Substitutions in a minibinder against the beta-barrel assembly-enhancing protease

The target is the beta-barrel assembly-enhancing protease of Betaproteobacteria, or possibly one domain of it.

Target sequence: MNATRSVAWALWRARWFIWWRREARALAVVEGALARHPDEPQLLAFRAHLLAELQRPREALGVLDRLVHVAPHQAAHWFNRGYLQEQLGCLDAAEASFRQALAHDEKLDRAWYGLGLVLIRLGRLDEALQALRRNTELQPMSPYAWYQMARIHADRAESDEAARIIAHLKGFEPRIAAQLERETGLRTARTA

Starting binder sequence: MSLVSLVKRFLKALVLASGIDPFFFRFFLHRFDDVDGSSASSEEEEREIAERLRRQFRRFMRR

Computed backbone of the complex, before any changes:
């Protein structure tokens, strides 16, 4: 049996245990397969996910560190590292990881969004708006970057910019637009 | 278990079965919860949140 089929079997077994909410058992399956197939990228990815699910985020980050080393051209691995680093409060490292993801795939909309959020937390709001705008160009019907941009503008008393974004959101996400109106106190063009 | 939690579990299972990197679903949920995911105070709000969750998941998976 070749390595590809052995890895596929281990991943199928891991998914089975995850389906039944047995993440610790799934982790044991993945770790056993890694002993036979060291540094296999799909197994490493599953290991990192399962460690995060089991509330072992520092270990998950160590696996993602290894994963970007063995498969550095996959923007997704850099994104996952940045996302976990951001959750752990490692904001400078998260920025670097998201920028690496974008260096490998500049059309990775979730990395632009993640970068935007990290920049907000770092207080670099003009740069955050730039990253979030790139996300809206790639995913114009997704409300999340529009929401964050409206919040930035409202927090900076840039009411005209915030109101324009809220009015735009009314066209495809009216509930989120209404939420922004409540949170910011701004009123936009009325619909009866 | 709430309807929103049940939908989240179902969508996670679909991601795992499709072979997509499960970290993408963690990101999706955190982004959804940051913006969409106010705690529901009624059954009607729960249904509305669940429908938005399914809609945003479909958009997320188009990539």
């Amino acid at each position: 049996m070749n390595a590809t089929r052995s890895v596929a079997w281990a991943l199928w077994r891991a998914r089975w245990f995850i389906w039944w909410r047995r993440e610790a058992r799934a982790l044991a399956v993945v770790e056993g397969a890694l002993a036979r197939h060291p540094d296999e990228p799909q197994l490493l990815a599953f290991r990192a996910h399962l460690l995060a699910e089991l509330q072992r985020p520092r270990e998950a980050l160590g696996v993602l560190d290894r994963l970007v080393h063995v498969a550095p051209h996959q923007a997704a691995h850099w994104f996952n590292r940045g996302y976990l680093q951001e959750q752990l409060g490692c904001l400078d490292a998260a920025e670097a990881s998201f920028r690496q993801a974008l260096a490998h795939d500049e059309k990775l909309d979730r990395a632009w969004y993640g970068l935007g959020l990290v920049l907000i937390r770092l207080g670099r709001l003009d740069e955050a708006l730039q990253a979030l705008r790139r996300n809206t160009e790639l995913q114009p019907m997704s409300p999340y970057a529009w929401y964050q941009m409206a919040r930035i503008h409202a927090d900076r008393a840039e009411s005209d910019e915030a109101a324009r974004i809220i009015a735009h959101l009314k066209g495809f996400e009216p509930r989120i637009a209404a939420q922004l109106e409540r949170e910011t106190g701004l009123r936009t063009a009325r619909t009866a | 278990m709430s309807l929103v939690s049940l939908v989240k579990r179902f969508l996670k299972a679909l991601v795992l079965a499709s072979g997509i990197d499960p970290f993408f679903f963690r990101f999706f949920l955190h982004r959804f919860d940051d913006v969409d995911g106010s705690s529901a105070s009624s059954e009607e709000e729960e249904r509305e949140i669940a429908e938005r969750l399914r809609r945003q998941f479909r958009r997320f998976m188009r990539r």

All structures and effects on binding described here come from computational prediction, not laboratory measurement.

Candidate 1 introduces Phe24→Ile and Phe27→Leu into helix 2 of the starting design, the initial reference. The predicted effect is strongly negative. In the reference, Phe24 lies against target Ala76 and Arg110, and Phe27 sits among target Phe79, Tyr83, Arg110 and Tyr113. The candidate cannot be placed reliably on the target. Smaller aliphatic side chains may fill this largely aromatic site poorly, although either substitution could be responsible.

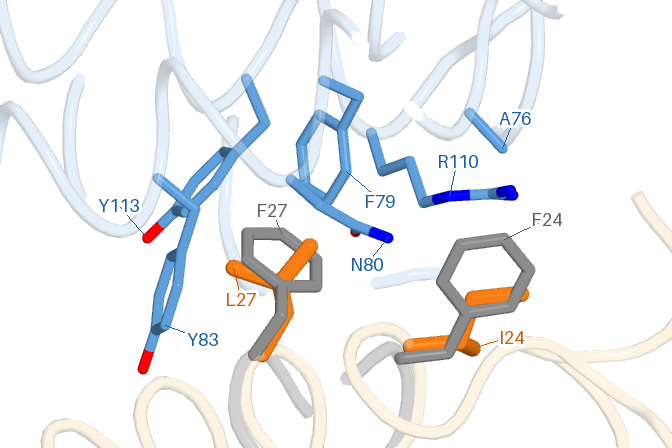
Phe24→Ile and Phe27→Leu near target Phe79, Tyr83, Arg110 and Tyr113, with old side chains gray, new ones orange and target residues blue. Here and below, any dashes link polar atoms that lie close in one sampled model; the text goes by what most predictions agree on, which may be fewer bonds.

Candidate 2, with Arg31→Leu in helix 2 and Arg52→Trp in helix 3, ranks lower than the reference. Leu31 keeps the contacts with target Tyr113 and Tyr144. Trp52 removes a positive charge from beside target Arg175, hydrogen-bonds to target Glu173 and touches Ile176. Apart from binder Arg63 leaving target Gln139, the contacts offer little explanation.

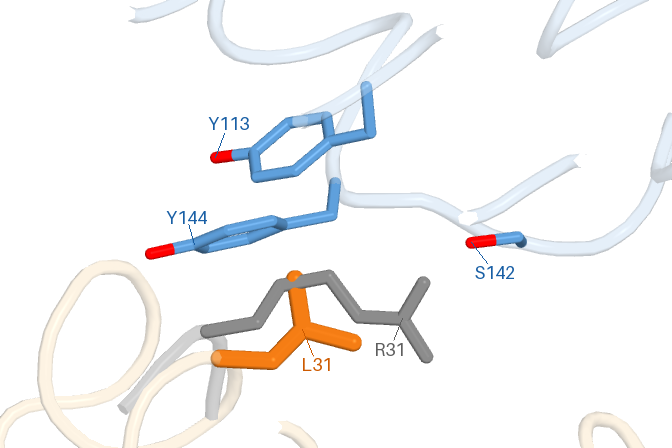
Arg31→Leu beside target Tyr113, Ser142 and Tyr144.

Candidate 3 combines Phe23→His and Phe24→Thr and is expected to reduce affinity sharply. Phe23, in helix 2, is surrounded in the reference by target Ala48, His49, Leu64, Asn80 and Tyr83. With both phenylalanines replaced by more polar residues, no dependable binding arrangement emerges, plausibly because too much hydrophobic surface is lost.

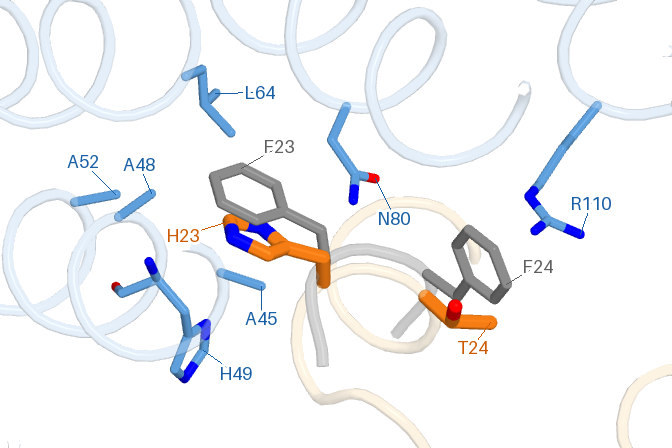
Phe23→His and Phe24→Thr near target Ala48, His49, Leu64, Asn80 and Arg110.

Candidate 4 carries Phe24→Ala and Glu45→Asp. It is superior by the score and becomes the reference. Ala24 only grazes target Asn80 and Arg110, and position 45 in helix 3 makes no lasting contact in either form. Binder Arg26 also loses a backbone hydrogen bond with target Tyr83, so the contacts do not explain the gain. The ring at 24 appears dispensable, which points toward Phe27 and Phe23 as the costly losses in candidates 1 and 3.

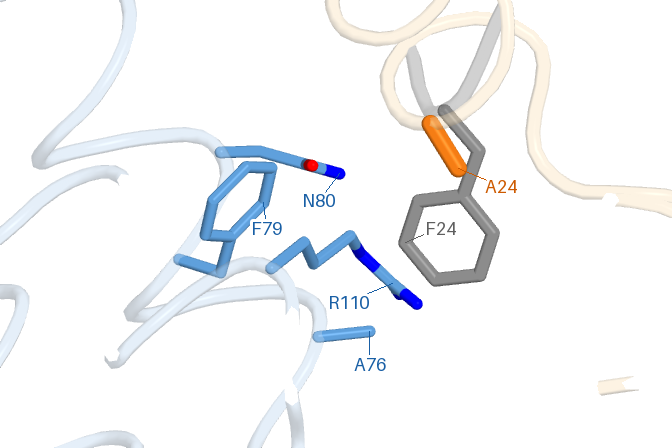
Phe24→Ala near target Ala76, Phe79, Asn80 and Arg110.

For candidate 5, Arg31→Trp with Glu48→Gln, the predicted effect is negative. Trp31 keeps target Tyr113 but exchanges Tyr144 for Arg110. In helix 3, the salt bridge from Glu48 to target Arg175 becomes a hydrogen bond from neutral glutamine. Either change may outweigh a new contact between binder Phe23 and target Leu84.

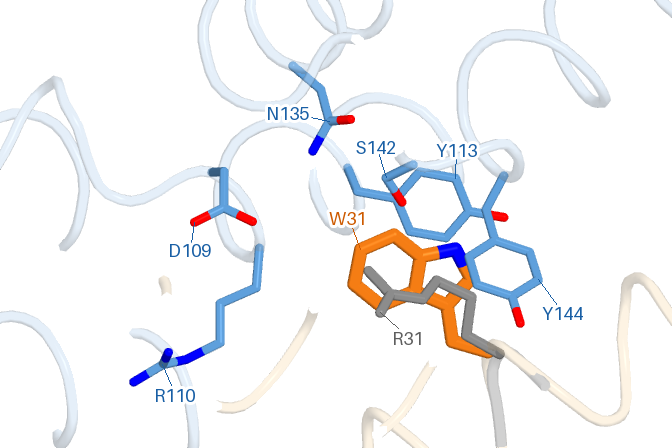
Arg31→Trp among target Arg110, Tyr113 and Tyr144.

Candidate 6 makes three substitutions in helix 2, Arg31→Ile, Phe32→Ile and Val35→Ser, and ranks far lower. Ile31 retains both target tyrosines, and Ile32 meets target Tyr144 more closely than the phenylalanine does. Ser35 keeps Tyr144 and a backbone hydrogen bond with target Gln179, but loses valine's contacts with target Tyr147 and Ile176. A small polar residue probably suits that hydrophobic patch poorly, though binder Arg59 also loses its salt bridge to target Glu173.

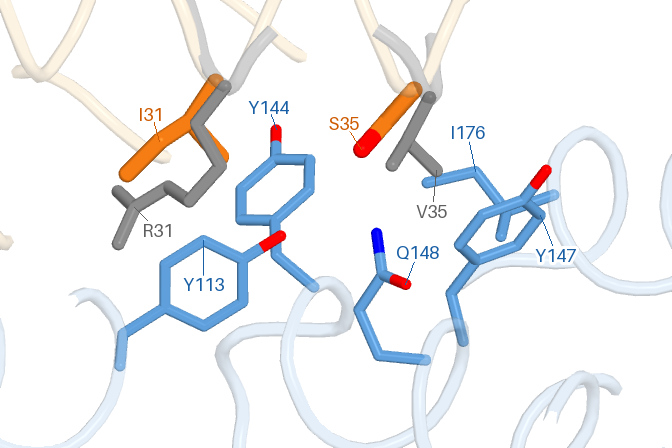
Val35→Ser and Arg31→Ile near target Tyr113, Tyr144, Tyr147 and Ile176.

Candidate 7 pairs His30→Asp with Arg31→Ile and is expected to enhance affinity, so it becomes the reference. Asp30 rests against target Tyr83, as the histidine does, and adds a hydrogen bond to it, a natural pairing for a carboxylate and a tyrosine hydroxyl. Ile31 offers target Tyr113 and Tyr144 an uncharged, hydrophobic surface. Binder Phe23 gains target Leu84 and Phe27 gains target Gly114, suggesting that helix 2 seats more snugly. The two substitutions share the credit.

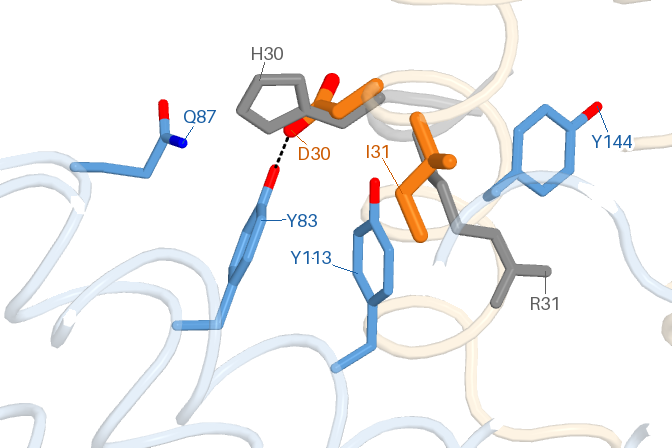
His30→Asp and Arg31→Ile near target Tyr83, Gln87, Tyr113 and Tyr144.

Candidate 8, comprising Ile31→Arg, Asp36→Arg and Ile49→Leu, is inferior by the score. The restored Arg31 touches the same two tyrosines, and position 49 in helix 3 makes no persistent contact either way. The clearest change is in helix 2, where Asp36 lies against target Tyr144 and hydrogen-bonds to it, whereas Arg36 merely brushes target Gln179. Losing this second aspartate–tyrosine pair is a plausible cause.

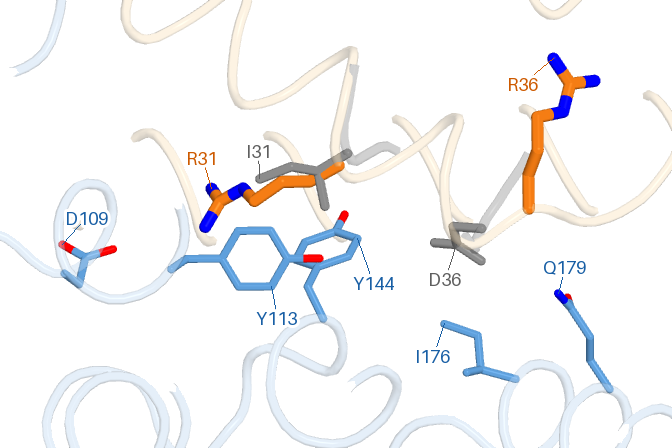
Ile31→Arg and Asp36→Arg near target Tyr113, Tyr144 and Gln179.

Candidate 9 introduces Leu14→Val in helix 1, with Ile49→Leu and Arg59→Glu in helix 3. The predicted effect is positive, and it takes over as the reference. Val14, like the leucine, stays clear of the target, and Leu49 only skims target Arg175. Glu59 gives up arginine's salt bridge to target Glu173 and its contacts with target Met141, including a hydrogen bond to the backbone. However, binder Arg52 now pairs with Glu173 and touches target Ile176, while binder Leu16 gains target Trp19. Removing one arginine may free Glu173 for another that is better placed, but no substitution is tested alone.

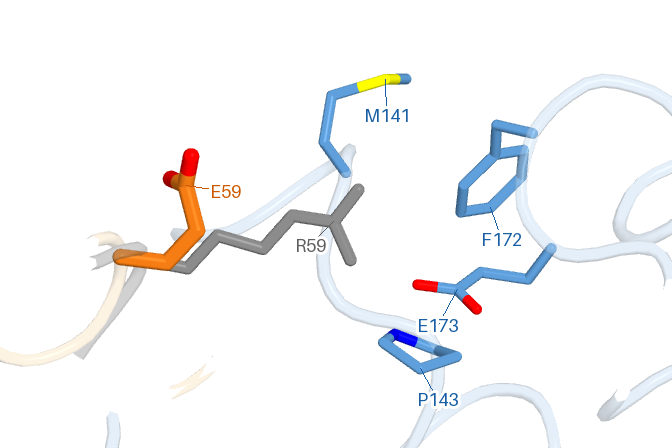
Arg59→Glu near target Met141, Pro143 and Glu173.

Candidate 10, with Phe23→Leu, Phe27→Lys and Arg52→Met, ranks far below the reference. It removes both rings that flank target Tyr83 and the arginine that pairs with target Glu173, and its position on the target becomes uncertain. Lysine probably fits badly among target Phe79, Tyr113 and Arg110, where it would bring a partly buried charge close to another positive one.

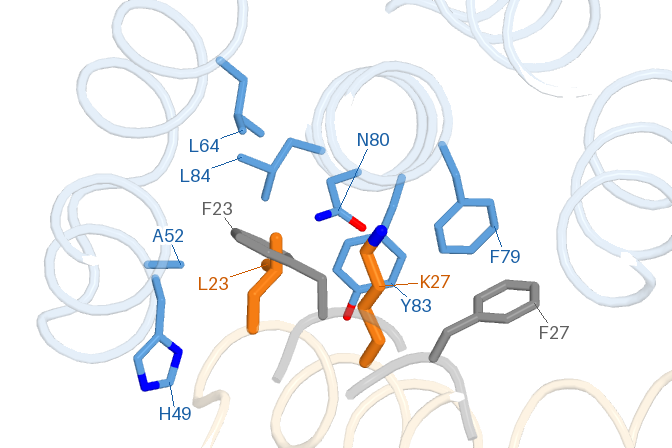
Phe23→Leu and Phe27→Lys laid onto the earlier design's pose, near target His49, Phe79, Asn80, Tyr83 and Leu84.

Candidate 11 contains Lys12→Arg, Arg26→Gln and Ile31→Arg, and is expected to reduce affinity. In the reference, Lys12 in helix 1 and Arg26 in helix 2 both form salt bridges to target Glu53. Arg12 pairs with target Glu23 instead and approaches the like-charged target Arg21, while Gln26 keeps only the contact with target Tyr83. Arg31 retains its tyrosine neighbours. Leaving Glu53 without either partner may contribute, as may the loss of isoleucine at 31.

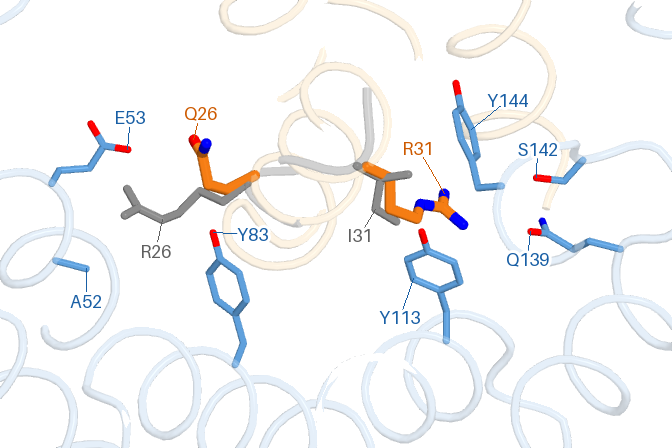
Arg26→Gln and Ile31→Arg near target Glu53, Tyr83, Tyr113 and Tyr144.

In candidate 12, the substitutions are Asp21→Glu, Arg26→Leu and Asp30→Arg, and the predicted effect is strongly negative. Asp21, in the loop before helix 2, hydrogen-bonds to target Asn80, a bond the longer glutamate does not make. Leu26 stays against target Tyr83 but cannot pair with Glu53. Arg30 leaves Tyr83 for a salt bridge with target Glu86, close to the positive charge of target Arg121. One new ion pair apparently cannot replace three lost polar interactions.

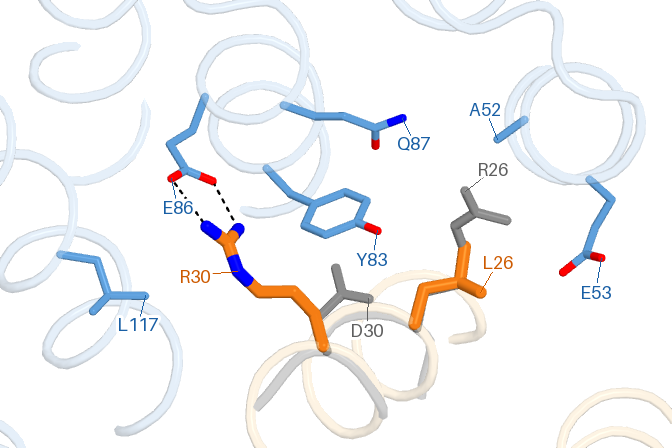
Arg26→Leu and Asp30→Arg near target Glu53, Tyr83 and Glu86.

Candidate 13, Asp30→Leu with Arg63→Val, is markedly inferior by the score. Leu30 cannot hydrogen-bond through its side chain and makes only glancing contact with target Tyr83 and Gln87. At the binder's C-terminus, Arg63 forms a salt bridge to target Asp109 and hydrogen bonds to target Gln139 and Ser142, all of which valine loses. Both sites seem to call for polar side chains, although their contributions cannot be separated.

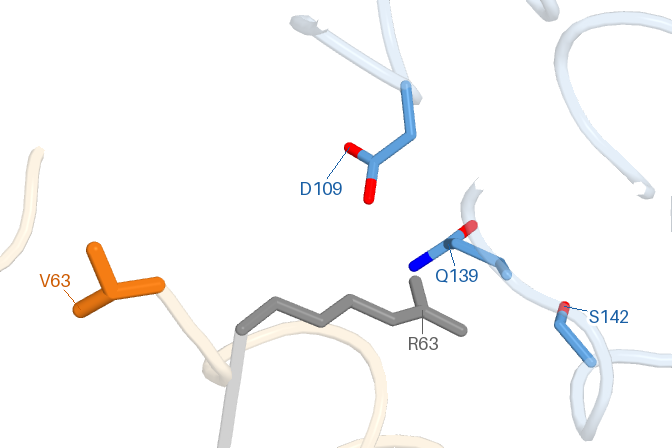
Arg63→Val near target Asp109, Gln139 and Ser142.

Candidate 14 combines Arg9→Ile and Ala13→Leu in helix 1 with Arg26→Lys. Its predicted effect is neutral, and the reference is retained. Ile9 removes a like charge from beside target Arg21, and Leu13 makes fuller contact with target Trp19 than alanine does. Lys26 keeps target Tyr83 but loses the salt bridge to Glu53. The changes may cancel, or each may matter little.

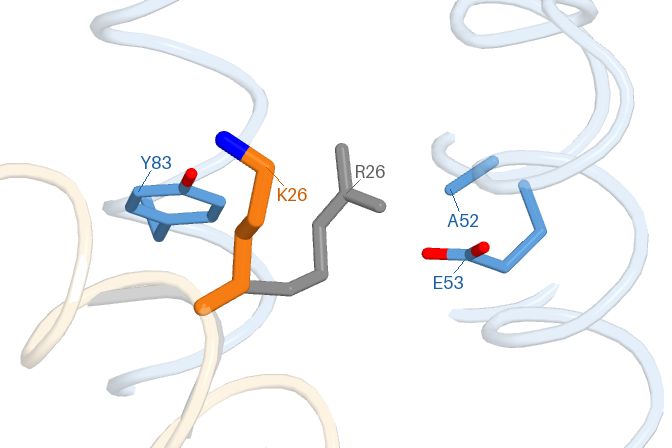
Arg26→Lys near target Ala52, Glu53 and Tyr83.

Candidate 15 carries Asp21→Thr, Asp36→Ile and Gln56→Phe, and ranks much lower. Thr21 touches target Ala45 instead of bonding to Asn80. Ile36 contacts target Tyr144 and Ile176 but loses the hydrogen bond to the tyrosine. In helix 3, Gln56 lies along Tyr144 and hydrogen-bonds to target Glu173, whereas Phe56 hardly reaches Tyr144. The added hydrophobic surface seems a poor exchange for these hydrogen bonds.

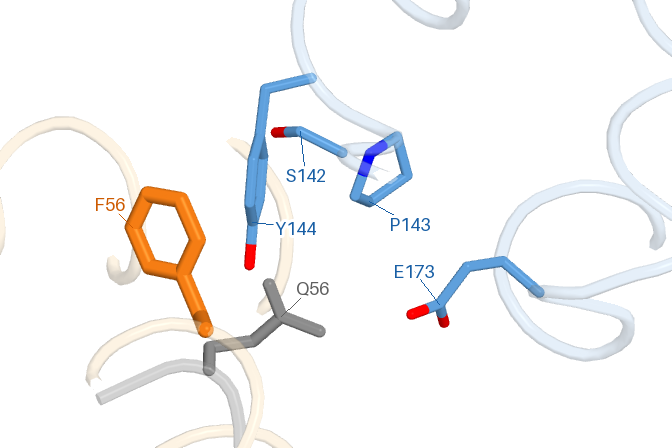
Gln56→Phe near target Pro143, Tyr144 and Glu173.

Candidate 16, with Leu16→Glu and Asp36→Arg, is expected to reduce affinity. Glu16, in helix 1, keeps target Ile18 and gains a salt bridge to target Arg21, but loses leucine's contact with target Trp19. Arg36 again gives up Tyr144, and binder Arg52 loses its salt bridge to target Glu173. The recurrence of Arg36 in a lower-ranking candidate supports, without proving, a preference for aspartate there.

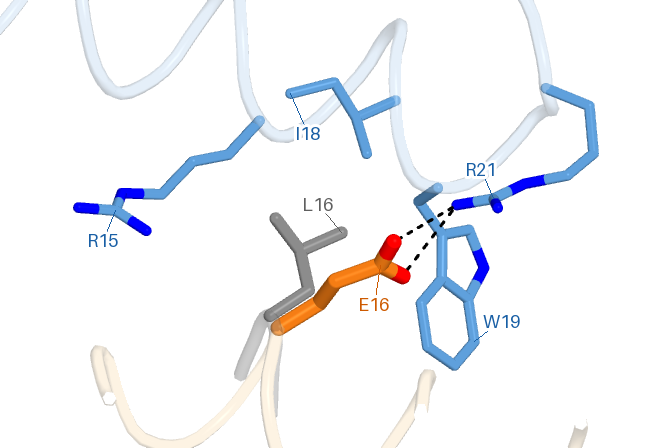
Leu16→Glu near target Arg15, Ile18, Trp19 and Arg21.

The best design overall is candidate 9, which ranks far above the start and has a confidently predicted interface. It accumulates Leu14→Val, Phe24→Ala, His30→Asp, Arg31→Ile, Glu45→Asp, Ile49→Leu and Arg59→Glu.

Final binder sequence: MSLVSLVKRFLKAVVLASGIDPFAFRFFLDIFDDVDGSSASSEEDERELAERLRRQFREFMRR

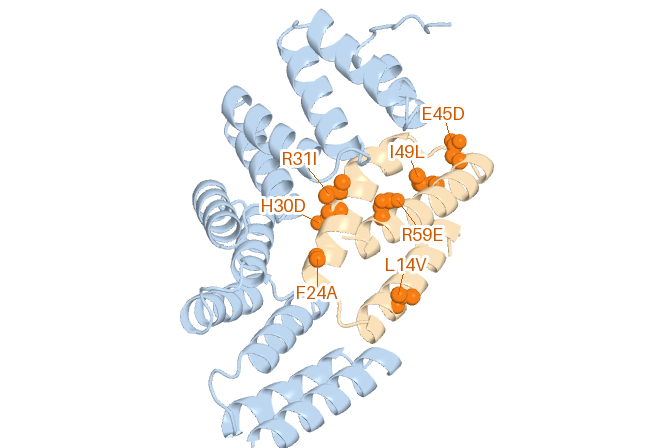
The final complex, with the target pale blue, the binder pale orange and side chains that differ from the start as orange spheres.

Although substitutions are only tested in groups, the predictions favor a binder whose second helix presents phenylalanines at 23 and 27 on either side of target Tyr83, while alanine suffices at 24. They favor compact hydrophobic residues near target Tyr144, namely isoleucine at 31 and valine at 35, and leucine at 16 against target Ile18 and Trp19.

Around this core, the preferred partners are polar: aspartates at 21, 30 and 36 for target Asn80, Tyr83 and Tyr144, Arg52 and Gln56 for target Glu173, Arg63 for target Asp109, and at least one positive side chain, from 12 or 26, for target Glu53. The predictions argue against replacing Phe23 or Phe27, putting tryptophan at 31, serine at 35 or arginine at 30 or 36, and trading these hydrogen bonds for hydrophobic bulk.